The surface this binder covers on large ribosomal subunit protein uL16 takes in a helix, neighbouring strands and several loops, with aromatic side chains lying among charged ones. The binder is a 79-residue minibinder that meets this surface mainly through its first and fourth helices. All structures and binding effects here are computed, not measured.

Target: MLVPKKVKHRKWQKGRSKKRTVETRGTKLEFGSFGLQSLGASWVNSRQIEAGRKAITHHMKREGKLWIRIFPDKPITKKPPEVTMGGGKGAVEEYVFPVKPGRIIFELDGVTKDIAEEALRLAGHKLPVKTKIVSKI

Starting binder: EPFYEKIARGLRLFIRQAKMLMDGVPKEVVKELEEIVEKEPKNEEEAEKQYERMLKILEEEDENAAEQFKLFMDYQLSQ

Q: Is the design with R16I, Q68V and F72W predicted to weaken or strengthen the binder's grip?

A: Weaken it greatly. In the starting binder, Arg16 hydrogen-bonds to target Tyr95, Gln68 hydrogen-bonds to the backbone of target Ile68, and Phe72 rests against target Phe71. Isoleucine and valine side chains cannot make those bonds, and tryptophan needs more room. The variant cannot be placed reliably, and no single swap can be blamed. The starting binder remains the current lead.

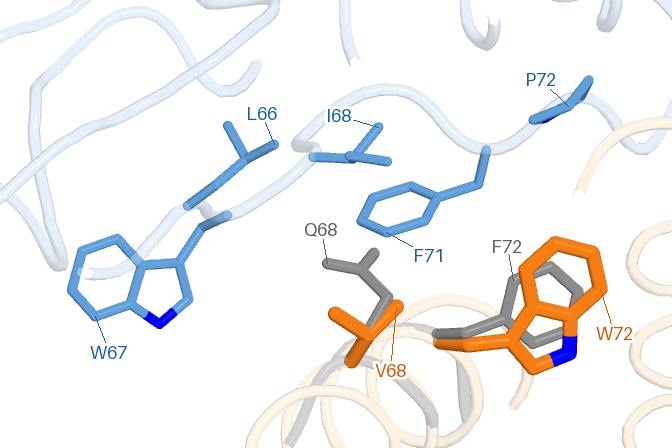
Q68V and F72W, laid onto the earlier pose near target Ile68 and Phe71, with old side chains gray, new ones orange and target residues blue. Throughout, dashed lines are the polar contacts of just the one model drawn; the discussion ignores those that don't recur across predictions.

Q: Do E44D, L71A and Q76M disrupt the modelled association?

A: Yes, they do. Binder Leu71, on the fourth helix, nestles against target Phe31, Trp67 and Phe71, whereas alanine only grazes Phe71. The binder moves, its Met76 meets target Asp73, and its position 44 loses a faint contact with target Lys14. The lost hydrophobic packing is a likely cost, though it is not tested alone.

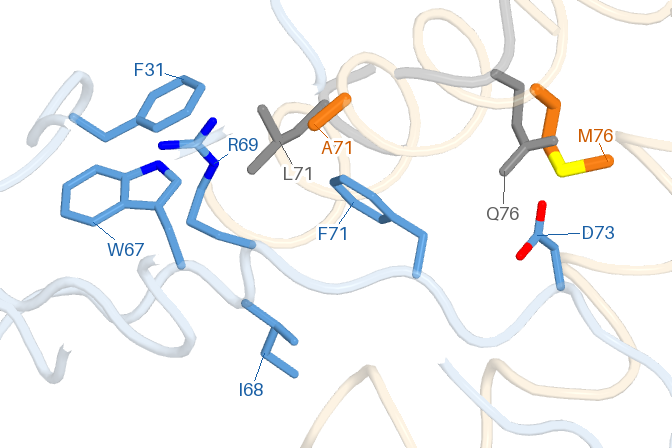
L71A and Q76M, with target Phe31, Trp67, Phe71 and Asp73.

Q: What affinity change is expected for the design with D23Y, Y51F and Q68R?

A: A decrease. Binder Asp23, in a loop, forms salt bridges with target Arg53 and Arg62, which tyrosine cannot replace. Binder Arg68 pairs with target Glu50, but gives up the backbone bond to target Ile68 and brings positive charge close to target Arg53. These costs may outweigh binder Phe51's new contact with target Trp12.

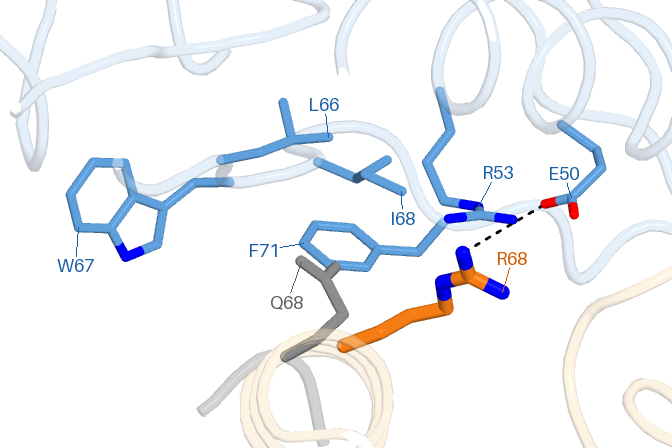
Q68R, with target Glu50, Arg53 and Ile68.

Q: Does F72V loosen or tighten the predicted grip?

A: It tightens it. Valine, on the fourth helix, still contacts target Phe71, as phenylalanine did. The binder resettles so that its Tyr75 touches and hydrogen-bonds to target Asp73, while its Gln17 loses a bond to target Ser46. The smaller side chain may let this helix sit more comfortably. This design becomes the current lead.

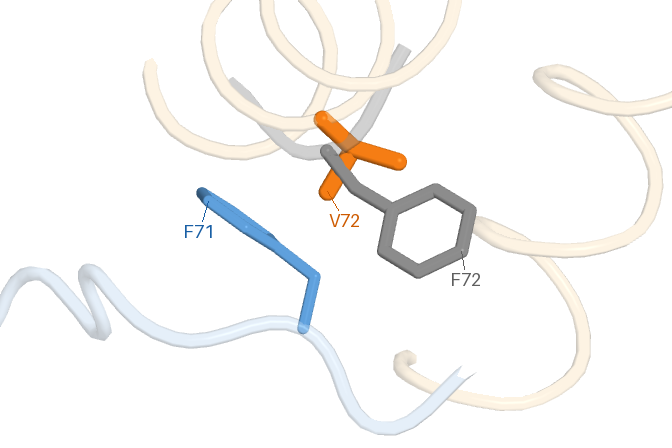
F72V beside target Phe71.

Q: Do N64Q, L71Y and Y75V disrupt association in the prediction?

A: Yes, severely. All three lie on the fourth helix. In the current lead, Asn64 hydrogen-bonds to the backbone of target Leu66, Leu71 fits against target Phe31, Arg69 and Phe71, and Tyr75 spans target Phe71, Asp73 and Phe97. No dependable binding arrangement emerges for the variant. Crowding at 71 and lost coverage at 75 are both plausible causes.

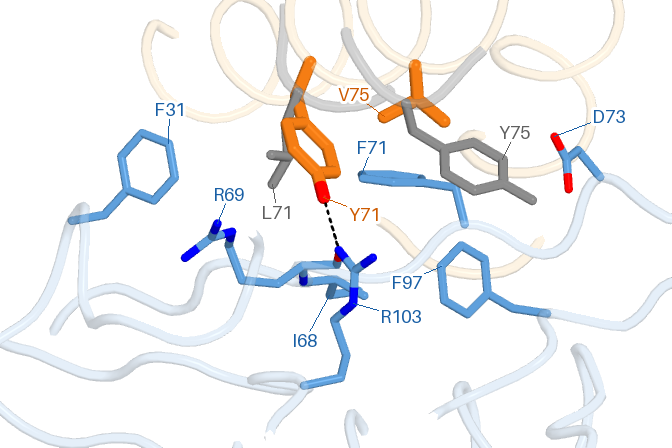
L71Y and Y75V, with target Phe31, Arg69, Phe71, Asp73 and Phe97.

Q: What is the expected affinity change for Y75R?

A: A large decrease. Arginine forms a salt bridge with target Asp73 and still reaches target Phe97, but loses tyrosine's contact with target Phe71. As the binder moves, its Leu71 also leaves that ring, and its Glu67 parts from target Lys65. A new charge pair seems a poor exchange for aromatic packing here.

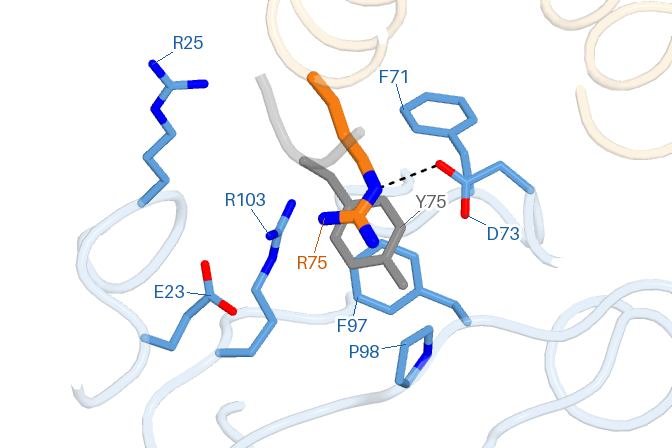
Y75R, with target Phe71, Asp73 and Phe97.

Q: Is L21S predicted to weaken or strengthen the grip?

A: Strengthen it. Binder Leu21, on the first helix, lies against target Ile49, Glu50 and Ile68, and its backbone hydrogen-bonds to target Arg53. Serine only brushes Glu50 and Arg53, and the binder settles differently. The contacts do not explain the gain. This design is now the current lead.

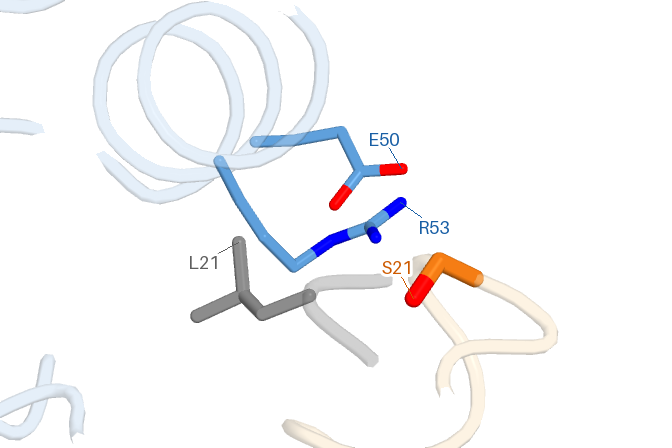
L21S near target Glu50 and Arg53, with the old binder laid onto the new pose.

Q: Does L71W disrupt the modelled association?

A: Yes, badly. The binder's leucine sits among target Phe31, Arg69 and Phe71, and with tryptophan there the complex cannot be modelled convincingly. An aromatic side chain might seem a natural partner for two phenylalanines, but this broad, rigid one probably does not fit.

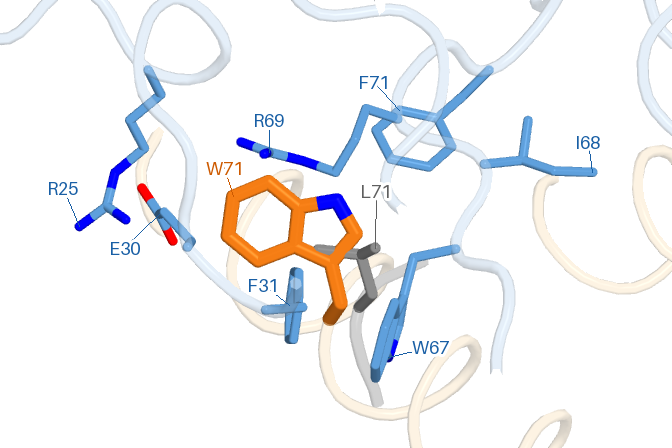
L71W, with target Phe31, Arg69 and Phe71.

Q: What affinity change is expected from Q17F, V30I and D74E?

A: A large decrease. On the first helix, phenylalanine turns glutamine's glancing contacts into packing against target Ile68 and Pro72. Binder Glu74 finds a salt bridge with target Arg20, while binder position 30 stays off the interface. However, the binder moves, and its Met20, Asn64 and Leu71 lose packing with target Glu50, Lys65 and Arg69, respectively. The new contacts may come at the expense of the overall fit.

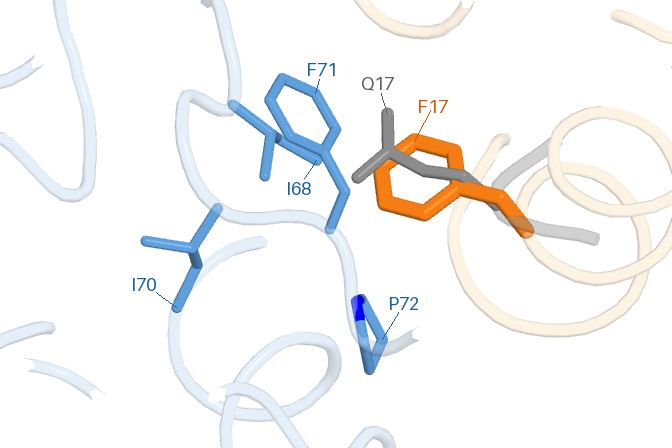
Q17F, with target Ile68, Phe71 and Pro72.

Q: Does L71F loosen or tighten the predicted grip?

A: It loosens it sharply. As with tryptophan, leucine's contacts with target Phe31, Arg69 and Phe71 give way to a complex with no reliable arrangement. Phenylalanine is also hydrophobic, so shape probably matters here as well as greasiness.

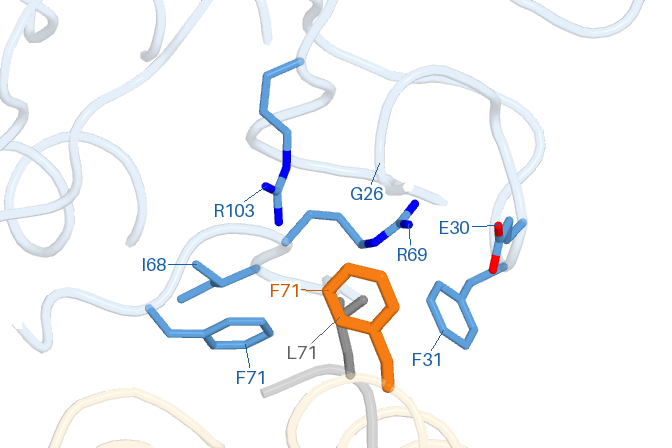
L71F, with target Phe31, Arg69 and Phe71.

Q: Does Y75K disrupt the predicted association?

A: Yes, severely. Lysine could in principle pair with target Asp73, but it lacks the flat ring that tyrosine lays against target Phe71 and Phe97, and the binder finds no convincing placement. Together with the arginine result, this suggests that positive charge cannot stand in for the ring.

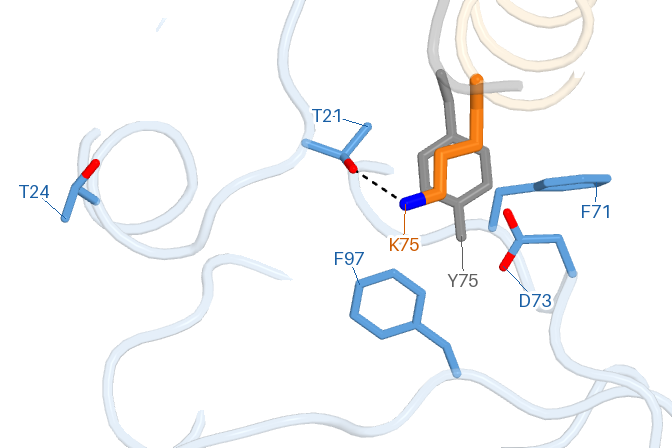
Y75K, with target Phe71, Asp73 and Phe97.

Q: What is the expected affinity change for L13F?

A: A decrease. Binder Leu13, on the first helix, touches target Asp73, and phenylalanine extends that contact to target Phe71 and Pro72. The binder repositions, gaining a hydrogen bond from its Ser21 to target Glu50 but losing the one from its Asn64 to the backbone of target Leu66. The added bulk may nudge the fourth helix out of place.

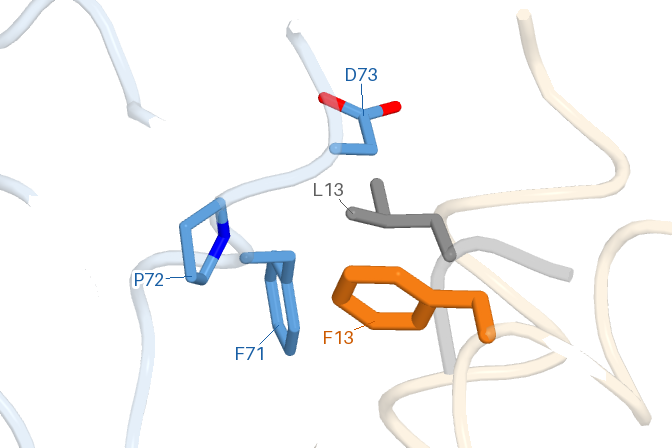
L13F, with target Phe71, Pro72 and Asp73.

Q: Are L55Y, Q76M and L77M predicted to weaken or strengthen the grip?

A: Strengthen it. The swapped binder positions change little in their contacts: 55 stays off the interface, 76 still skims target Asp73, and 77 still leans on target Trp12. Elsewhere, binder Gln17 meets target Pro72, binder Ser21 hydrogen-bonds to target Glu50, and binder Glu44 forms a salt bridge with target Lys14. The benefit may be indirect and cannot be assigned to one swap. All three carry forward into the current lead.

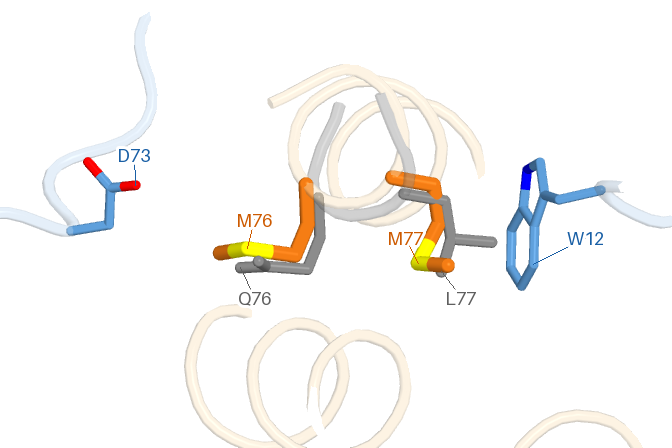
L77M and Q76M, with target Trp12 and Asp73.

Q: Do S21Y, M76Q and S78N disrupt the modelled association?

A: No, they promote it. Binder Ser21 hydrogen-bonds to target Glu50 and Arg53, whereas tyrosine lies against target Ile68 and Phe71. Next door, binder Met20 trades contact with target Arg47 for Ile49 and Pro72, and the backbone of binder Lys19 bonds to target Arg53. Binder position 76 returns to glutamine, and both it and 78 touch the target only lightly. Better hydrophobic coverage around Tyr21 is a plausible explanation, though that swap is not isolated. This design becomes the current lead.

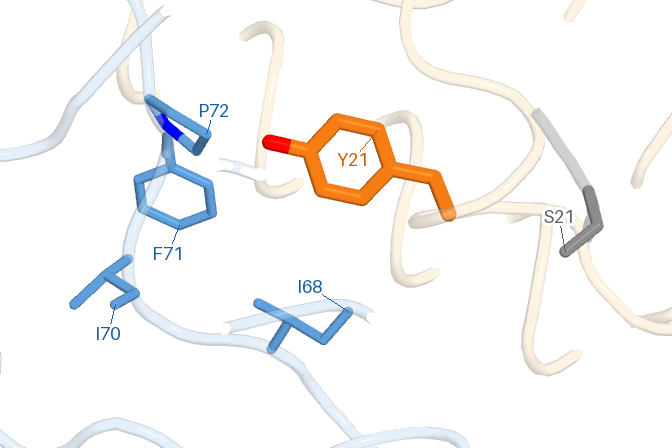
S21Y near target Ile68 and Phe71, with the old binder laid onto the new pose.

Q: What affinity change is expected from I7E, Q68E and L71M?

A: A large decrease. In the current lead, Ile7 rests on target Trp12, Gln68 bonds to the backbone of target Ile68, and Leu71 contacts target Phe31 and Phe71. The glutamates bring charge next to hydrophobic side chains, Glu68 lacks glutamine's hydrogen-bond donor, and methionine loses leucine's branched shape. The variant has no trustworthy placement, and any of these could contribute.

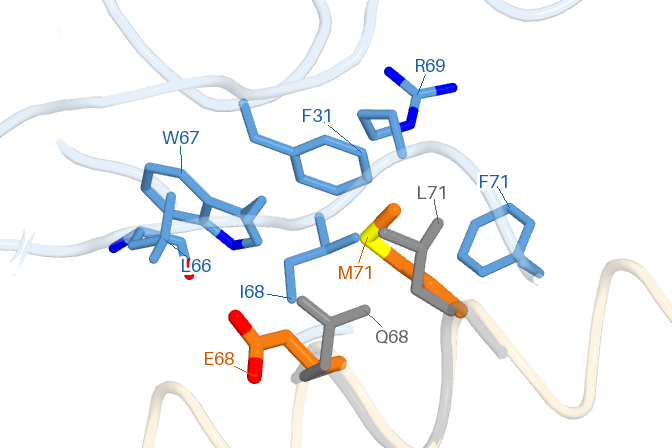
L71M and Q68E, laid onto the earlier pose near target Phe31, Ile68 and Phe71.

Q: Does V72L loosen or tighten the predicted grip?

A: It loosens it. Leucine touches target Phe71, as valine does, but hydrogen bonds disappear between binder Gln17 and target Ser46 and between binder Asn64 and the backbone of target Leu66. Since valine also does better than phenylalanine, this spot seems to suit a compact side chain.

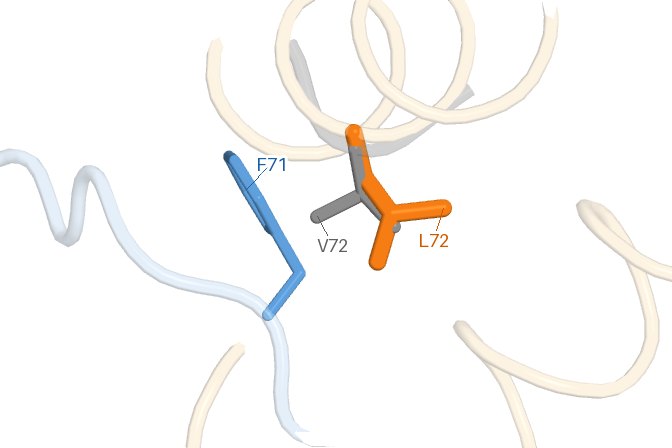
V72L beside target Phe71.

The best design overall is the one produced by S21Y, M76Q and S78N. It differs from the start by L21Y, L55Y, F72V, L77M and S78N, and it is predicted to bind far better, with a confidently modelled interface.

Final binder: EPFYEKIARGLRLFIRQAKMYMDGVPKEVVKELEEIVEKEPKNEEEAEKQYERMYKILEEEDENAAEQFKLVMDYQMNQ

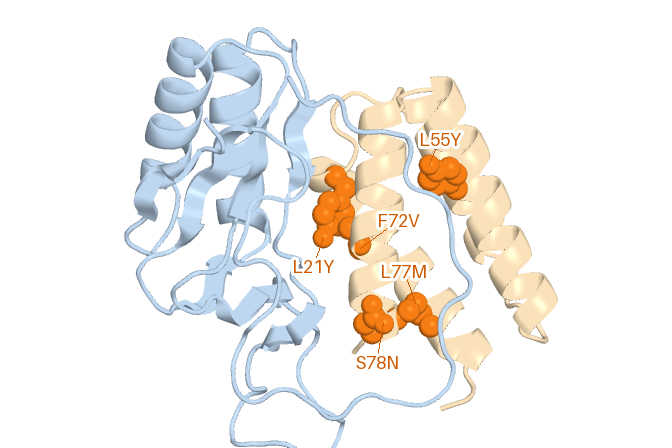
The whole final complex, with the target pale blue, the binder pale orange and side chains that differ from the start shown as orange spheres.

The predictions favor a closely fitted hydrophobic surface around target Phe71, supplied by leucine at binder position 71, compact valine at 72 and tyrosine at 75, which also reaches target Phe97. On the first helix they favor leucine over phenylalanine at 13. Tyr21 joins this surface in the best design, although serine's advantage over leucine shows that bulk there is not automatically useful. Binder Phe3, Ile7, Tyr51, Met73 and Met77 form another nonpolar cluster around target Trp12.

Around these patches, the favored design keeps polar partners: binder Asn64 and Gln68 for the target's strand backbone, Gln17 for target Ser46, and acidic Asp23, Glu44 and Glu67 for the target's arginines and lysines. None of these is tested alone, so their individual worth is less certain. The predictions argue most clearly against aromatic side chains at binder position 71, positive charge at 75, extra bulk at 13 or 72, and new contacts that cost the binder its existing fit.